Substitutions in a nanobody that binds a Paracoccaceae DNA-binding protein

What is the target? It is a DNA-binding protein from Paracoccaceae, and the sequence shown may be one domain of it: MLLNLDEVLDHFAVQSVEGLRHDDLRKRLHVNSSTISLLLRTGIIASKRVRGPRTRYPQSRVSPQELDRFLARYLPLGLMAHALGTQAKHVAARLDKAEVWPIRLPEHCSKIYLHEEAAPIIAI

What is the binder? It is a nanobody, and the first incumbent has this sequence: QVQLQESGGGLVQAGGSLRLSCAASGSTSSIIYMGWYRQAPGKEREFVAGITNVGQTYYADSVKGRFTISRDNDTVYLQMNSLKPEDTAVYYCAAEDGFLSWRSTDFSYWGQGTQVTVSS

Here is the predicted structure of the unmutated complex.
Amino acid sequence: MLLNLDEVLDHFAVQSVEGLRHDDLRKRLHVNSSTISLLLRTGIIASKRVRGPRTRYPQSRVSPQELDRFLARYLPLGLMAHALGTQAKHVAARLDKAEVWPIRLPEHCSKIYLHEEAAPIIAI
Amino acid sequence: QVQLQESGGGLVQAGGSLRLSCAASGSTSSIIYMGWYRQAPGKEREFVAGITNVGQTYYADSVKGRFTISRDNDTVYLQMNSLKPEDTAVYYCAAEDGFLSWRSTDFSYWGQGTQVTVSS
Repeated sequence: MLLNLDEVLDHFAVQSVEGLRHDDLRKRLHVNSSTISLLLRTGIIASKRVRGPRTRYPQSRVSPQELDRFLARYLPLGLMAHALGTQAKHVAARLDKAEVWPIRLPEHCSKIYLHEEAAPIIAI
Repeated sequence: QVQLQESGGGLVQAGGSLRLSCAASGSTSSIIYMGWYRQAPGKEREFVAGITNVGQTYYADSVKGRFTISRDNDTVYLQMNSLKPEDTAVYYCAAEDGFLSWRSTDFSYWGQGTQVTVSS
């Protein structure tokens, strides 16, 4: 049974009324917290600052449309592995065999690929 | 649209230093990444150093410890110390509104290049 990315993207869009929080992004994208922080700080995933119900400090929120825009350009390794029901090492090996490499992120960040390069190889 | 203008290239003896500059103008608020690439005659263009709009830096192994990339607003600098003859190349500035793969040079914006020549 294979999930396609369109079904995954539709699922995210339906569930987000107030916008996705940092932890929501981490879980949905299957990347570590340092990676989410970098993506938000650079503006690759656009966000707005809103006050949460439990804190007086503004916190980042990401619209489902902005997440869709991100996923149109980028595919995290962990998300691809989750969608395929397999381990990240197997997906990475398949991409490596096809000479598809991740984007330039710091070494402690999760691996993310360009959508147009990875998607044809993994047939999502 | 973004325009990139490099400067600071020239001829230098081995062991010397040069500082390259790349001034970006136009719609620069969308730029996430700026980097330096180089191309020697008969070789492919290769990554040298890069910097994000939040100050994270990246270096090719061949230049680590010798080159330093920095950014001041819309101008990116490459300080090149302990230069070697193999650093001889045309150096290009590039900019993008995102990240590219480790081997990609398909940037939206490129400068015209500045020649660096290191004599032995």

Where do they meet? Residues are numbered sequentially along each chain shown, not by an antibody scheme. The target's site combines helix residues R41, T42 and R73, strand residue Y74, and loop residues I44 and W101 to P106. In the starting nanobody, CDR1 and CDR2 cover T42, I44, L105 and P106, while CDR3 reaches R73 and the 101–105 loop. Everything said here about structure and binding comes from computer prediction, not from measurement.

1. Would F99→I and L100→W, made together in CDR3, leave the binder binding the target any differently from the incumbent? Yes, far more weakly by prediction, so the incumbent stays. Binder F99 lies against target T42, I44, I103 and L105 and makes a backbone hydrogen bond to Y74; binder L100 pairs backbone to backbone with target R104. The variant has no reliably predicted placement. Tryptophan's bulk at 100 may be to blame, but the pair doesn't separate the two substitutions.

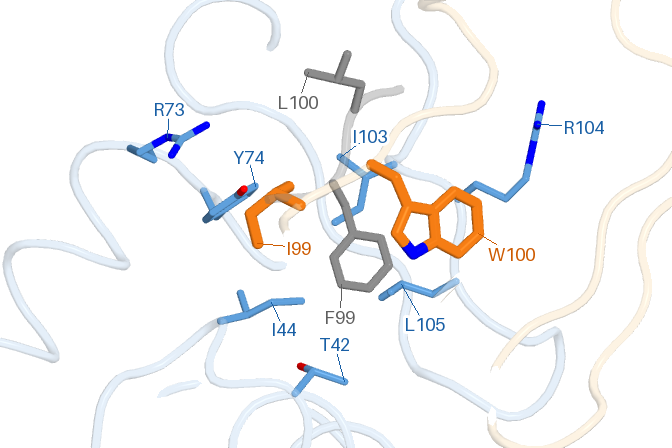
F99→I and L100→W near target residues T42, I44, Y74 and R104, with the old side chains gray, the new ones orange and the target's residues blue. In every panel, a dashed line is a polar contact in that particular model; only those that persist from model to model count as bonds in the text.

2. Do I32→V in CDR1 and Y58→K in CDR2 together leave the predicted affinity intact? No, it drops steeply, and the incumbent is kept. Binder I32 touches target T42 and I44, and binder Y58 lies on target L105 and P106. With both changed, the model can't settle the complex. Lysine's charge probably suits the nonpolar L105 and P106 poorly, though this variant alone can't assign the loss.

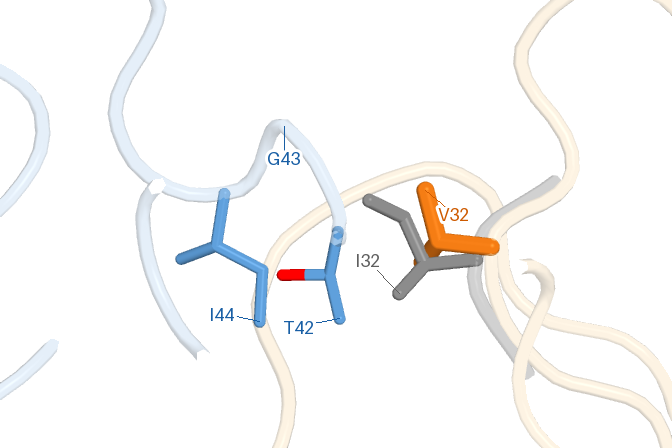
I32→V, laid onto the earlier design's pose, near target residues T42, G43 and I44.

3. I was wondering whether V54→S in CDR2, combined with D97→G in CDR3, makes this a weaker binder. Yes, a much weaker one by prediction; the incumbent is unchanged. Binder V54 rests on target R41 and T42, while binder D97 forms a salt bridge with target R73. The variant's pose is too uncertain to read contacts from. Glycine can't replace the negative charge facing R73, a likely cost, but serine's share is unknown.

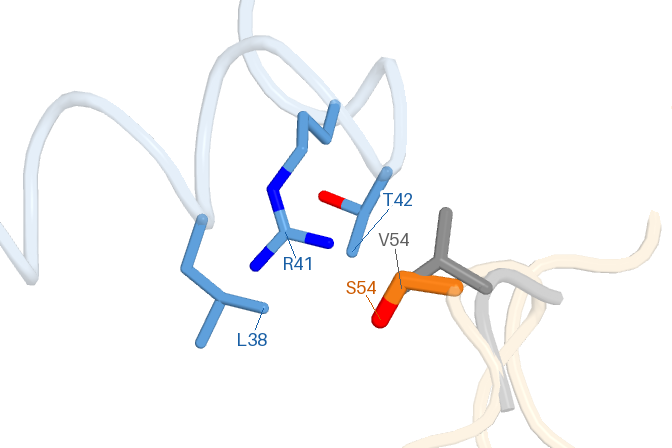
V54→S, laid onto the earlier design's pose, near target residues L38, R41 and T42.

4. What does F99→L, in CDR3, do to the binding? It is predicted to enhance it greatly, and this variant becomes the incumbent. Binder L99 still lies against target I44, I103 and L105 and keeps the backbone hydrogen bond to Y74. It gives up F99's contact with T42, while binder Y33 now touches target R104. Leucine stays nonpolar with less bulk, which may suit this spot, but the contacts alone don't explain so large a gain.

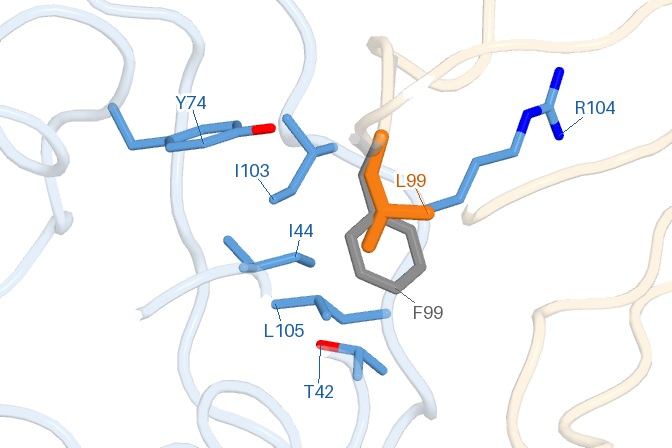
F99→L near target residues T42, I44, Y74, I103, R104 and L105.

5. Is it true, as a colleague thinks, that V54→I and Y58→F, both in CDR2, make a variant that binds more poorly than the incumbent? No, it is predicted to bind better, and it takes over as the incumbent. Binder I54 keeps V54's contacts with target R41 and T42. Binder F58 keeps the contacts with target R104, L105 and P106 but loses the tyrosine's hydrogen bond to the backbone of R104. Binder Q56 now also touches target L38. Isoleucine's extra nonpolar surface may help, yet the gain belongs to the pair.

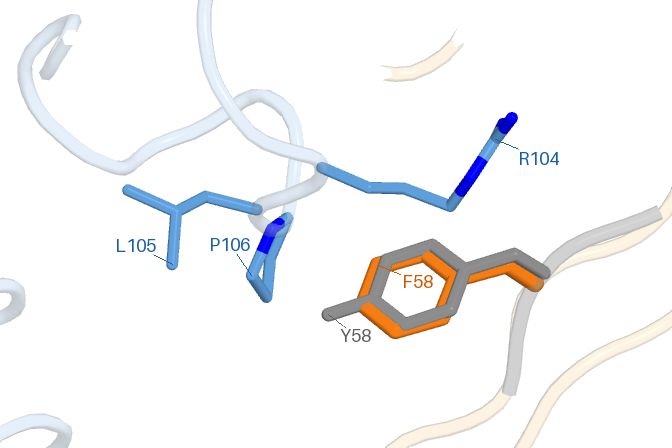
Y58→F near target residues R104, L105 and P106.

6. If Y33→F were made in CDR1, would the binder lose its grip on the target? No, the predicted grip stays about the same, so the incumbent remains. Binder Y33 only grazes target R104, and F33 lies against it a little more fully. The two side chains differ by one hydroxyl, which seems to matter little here.

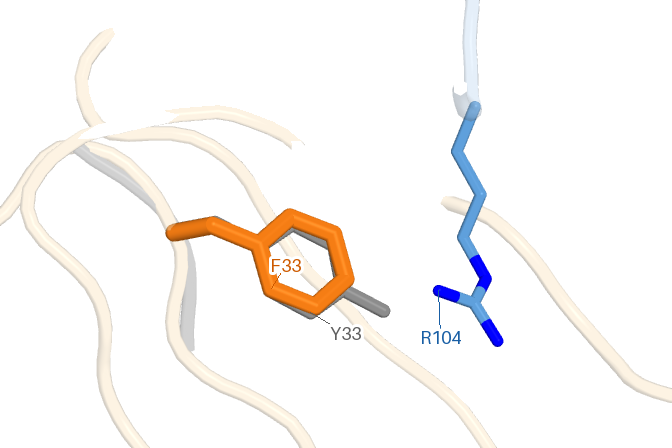
Y33→F near target residue R104.

7. Would L100→F, in CDR3, leave the binder binding any differently from the incumbent? Yes, far more weakly by prediction, and the incumbent holds. Binder F100 keeps the backbone pairing with target R104 and adds a contact with target L114. Elsewhere, however, binder F47 loses target R104, binder L99 loses target L105, and binder W102 loses its backbone pairing with target P102. The larger aromatic ring probably disturbs its neighbors, costing more than the new contact returns.

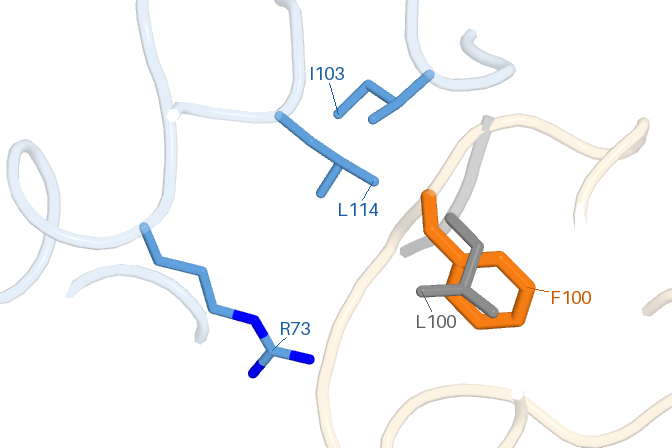
L100→F near target residues R73, I103 and L114.

8. Does pairing E96→Y with L100→I, both in CDR3, leave the predicted affinity intact? No, it falls sharply; the incumbent stays. Binder E96 forms a salt bridge with target R73, and binder L100 pairs through its backbone with target R104. No trustworthy pose is predicted for the variant. Tyrosine lacks the negative charge that R73 meets in the incumbent, a plausible cause, but the effect of isoleucine is not isolated.

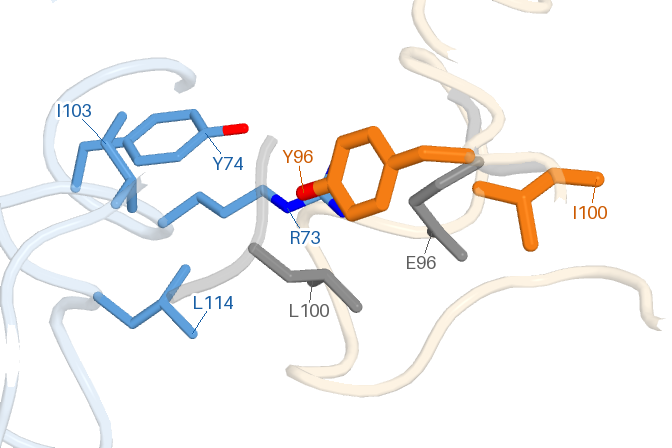
E96→Y and L100→I, laid onto the earlier design's pose, near target residues R73, Y74, I103 and L114.

9. Could G98→R and R103→Y, again both in CDR3, make this a weaker binder? Yes, the prediction is a much weaker one, and the incumbent is retained. Binder G98 sits close to target R73 and Y74 with hardly any contact. Binder R103 forms a salt bridge with target E99 and lies on target W101. The modelled complex is no longer dependable. An arginine at 98 would bring positive charge toward the positive R73, a likely problem, though either substitution could be responsible.

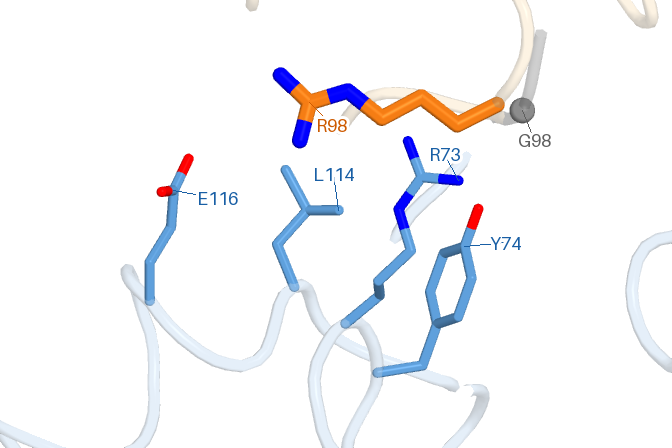
G98→R near target residues R73, Y74, L114 and E116.

10. What happens to binding when D97→Y and L99→Q are made together in CDR3? It is predicted to be badly impaired, so the incumbent stands. Binder D97 forms a salt bridge with target R73; binder L99 covers target I44, I103 and L105 and makes a backbone hydrogen bond to Y74. The variant yields no pose worth interpreting. Glutamine is polar where the incumbent has a nonpolar side chain, which may hurt, but the loss of D97's charge is an equally open explanation.

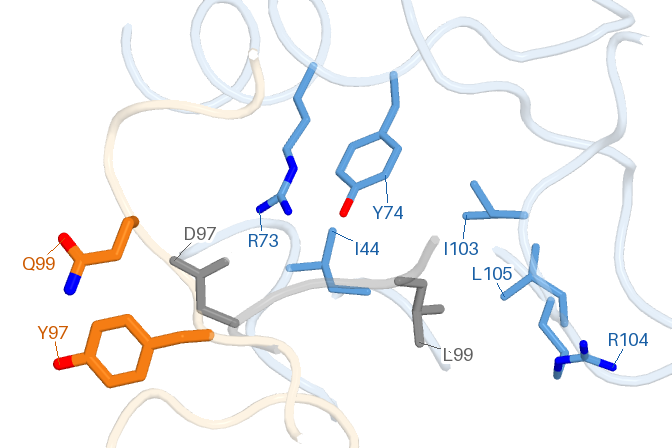
D97→Y and L99→Q, laid onto the earlier design's pose, near target residues I44, R73, Y74, I103 and L105.

11. A colleague believes that E96→W and D97→W, side by side in CDR3, give a poorer binder than the incumbent. Is that right? Yes, by prediction it is far poorer, and the incumbent is not replaced. Binder E96 and D97 both form salt bridges with target R73. Two tryptophans remove both negative charges, the likeliest reason that the model no longer finds a secure placement. How much each position contributes can't be told.

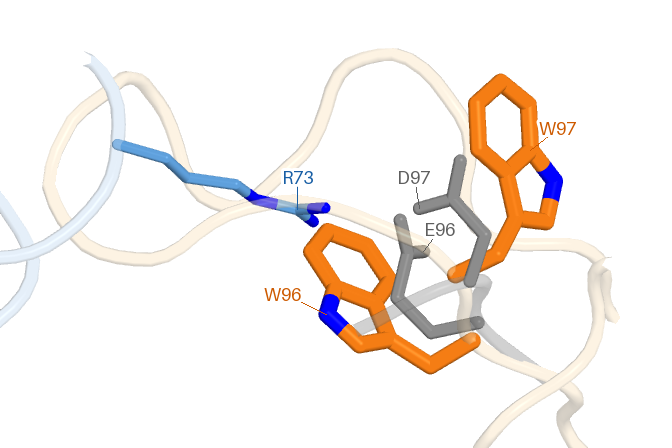
E96→W and D97→W, laid onto the earlier design's pose, near target residue R73.

12. If G98→Q and S101→R were made together in CDR3, would the binder lose its grip? Yes, the predicted grip loosens severely, leaving the incumbent in place. Binder G98 barely meets target R73 and Y74, while binder S101 rests on target W101. The prediction gives no clear arrangement for the variant. Both substitutions put long side chains where small ones sit, so crowding is a reasonable guess, without showing which matters more.

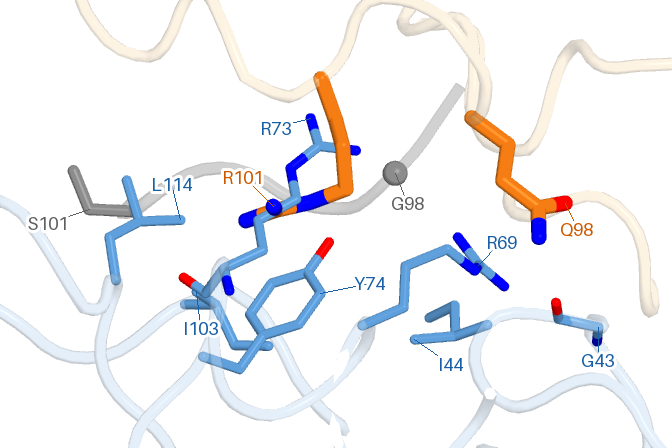
G98→Q and S101→R, laid onto the earlier design's pose, near target residues I44, R73, Y74, I103 and L114.

13. Would I32→V, on its own in CDR1, leave the binder binding any differently from the incumbent? No, essentially no differently by prediction, and the incumbent is kept. Binder V32 touches target I44 just as I32 does. Both side chains are nonpolar and close in size, which fits the tie. It also makes Y58→K the likelier culprit in the earlier pair, although that variant was built on a different incumbent.

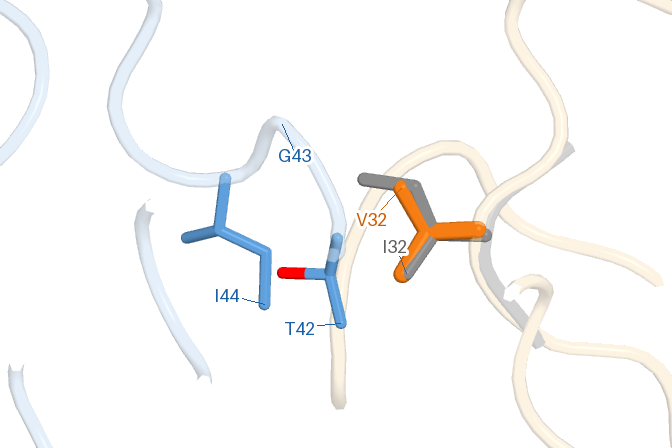
I32→V near target residues T42, G43 and I44.

14. Does I54→N, in CDR2, leave the predicted affinity intact? No, affinity drops drastically, and the incumbent remains. Binder I54 lies on target R41 and T42; with asparagine, no convincing pose emerges. Because this is the only substitution, the loss can be assigned to position 54. Replacing a nonpolar side chain with a polar one is the probable reason.

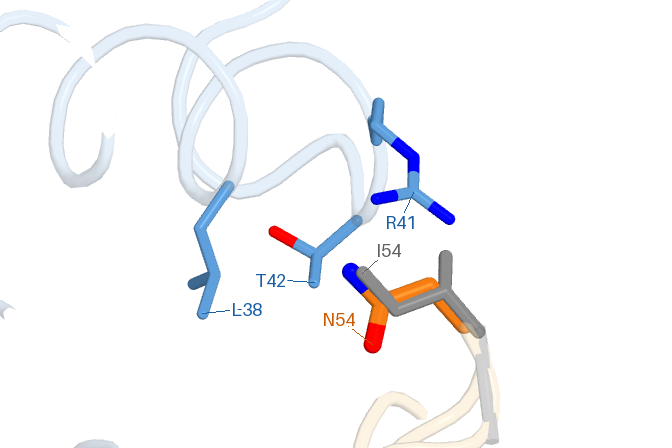
I54→N, laid onto the earlier design's pose, near target residues L38, R41 and T42.

15. Might R103→I, in CDR3, make this a weaker binder of the target? Yes, a far weaker one by prediction; the incumbent survives. Binder R103 forms a salt bridge with target E99 and lies on target W101. Isoleucine carries no charge, and the model loses confidence in the complex. This single substitution points to a need for positive charge at 103.

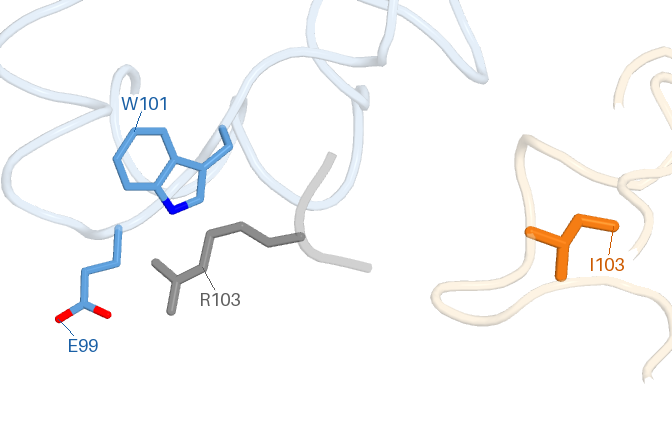
R103→I, laid onto the earlier design's pose, near target residues E99 and W101.

16. What do W102→V and R103→K, adjacent in CDR3, do to the binding? They are predicted to enhance it, and the variant becomes the incumbent. Binder V102 gives up W102's side-chain contact with target P102 but still touches target W101 and R104 and keeps both backbone hydrogen bonds, to P102 and R104. Binder K103 stays on target W101 without the salt bridge to E99. Binder S101 now hydrogen-bonds to target E117 and to the backbone of W101. Those new bonds may outweigh the losses, but neither substitution can be credited alone.

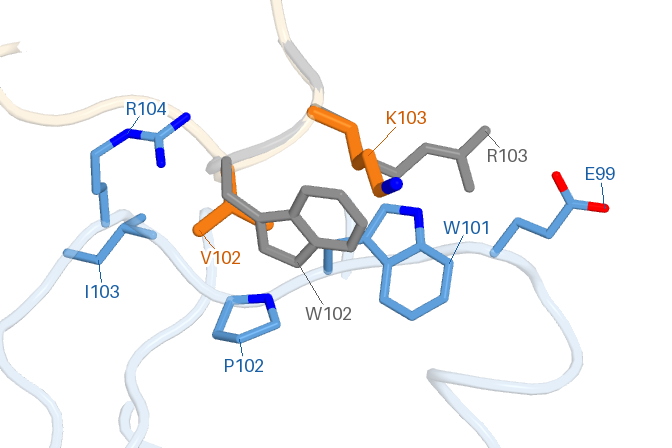
W102→V and R103→K near target residues E99, W101, P102, I103 and R104.

17. Is a colleague right that Q56→V in CDR2 with L100→P in CDR3 binds more poorly than the incumbent? No, predicted binding is comparable, and the incumbent stays. Binder V56 exchanges target L38 for target P106. Binder P100 keeps the backbone pairing with target R104 and also lies against it, as binder Y33 now does. Binder S101 loses its hydrogen bonds to target W101 and E117. Gains and losses seem to offset each other, though the pair could hide opposing effects.

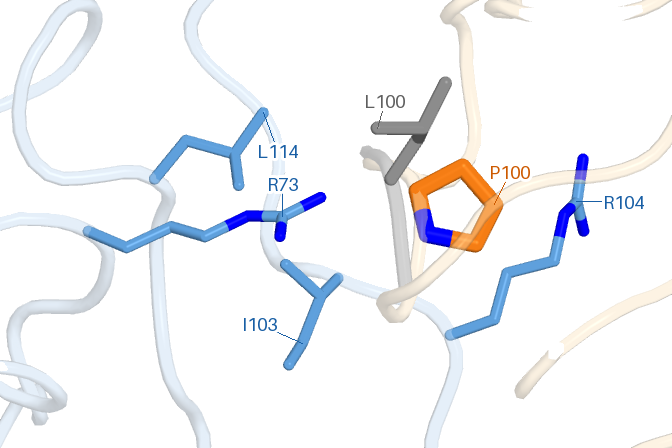
L100→P near target residues R73, I103, R104 and L114.

18. If L100→Y were made in CDR3, would the binder lose its grip on the target? Yes, the predicted grip loosens greatly, and the incumbent is unchanged. Binder Y100 keeps the backbone pairing with target R104, but binder S101 loses its hydrogen bonds to target W101 and E117 and merely rests on W101. As with phenylalanine, a bulky aromatic ring at 100 is the likely trouble.

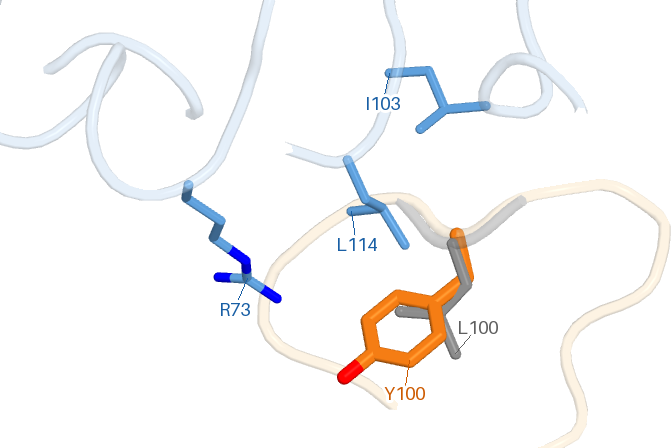
L100→Y near target residues R73, I103 and L114.

Which design ends up best? It is the incumbent formed by W102→V and R103→K, which also carries F99→L, V54→I and Y58→F. It is predicted to bind far better than the starting nanobody, and its sequence is: QVQLQESGGGLVQAGGSLRLSCAASGSTSSIIYMGWYRQAPGKEREFVAGITNIGQTFYADSVKGRFTISRDNDTVYLQMNSLKPEDTAVYYCAAEDGLLSVKSTDFSYWGQGTQVTVSS

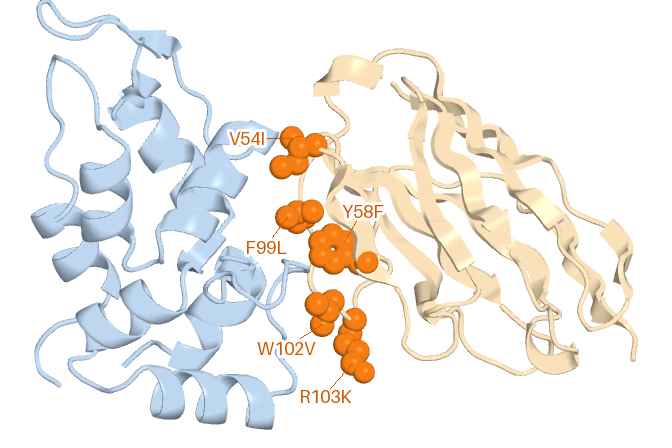
The whole final complex, with the target pale blue, the binder pale orange and the side chains that differ from the start shown as orange spheres.

What does this target want from a binder? The predictions favor negative charge at binder 96 and 97, facing target R73. Every variant lacking either charge fares far worse, though always with a second substitution present. At 99 they favor leucine, a nonpolar side chain against target I44, I103 and L105. At 54 they favor isoleucine over target R41 and T42, and asparagine there is clearly costly.

Position 58 accepts phenylalanine beside target L105 and P106, while lysine is suspect. Position 100 keeps its backbone pairing with target R104 and accepts leucine or, in a pair, proline; phenylalanine and tyrosine are best avoided. Position 103 appears to need positive charge over target W101, since lysine does well there without the salt bridge to E99. Valine is accepted at 102, in that same pair. Small residues at 98 and 101 look safest, on paired evidence only. Positions 32 and 33 tolerate the close relatives tried, so they offer little to gain from such swaps.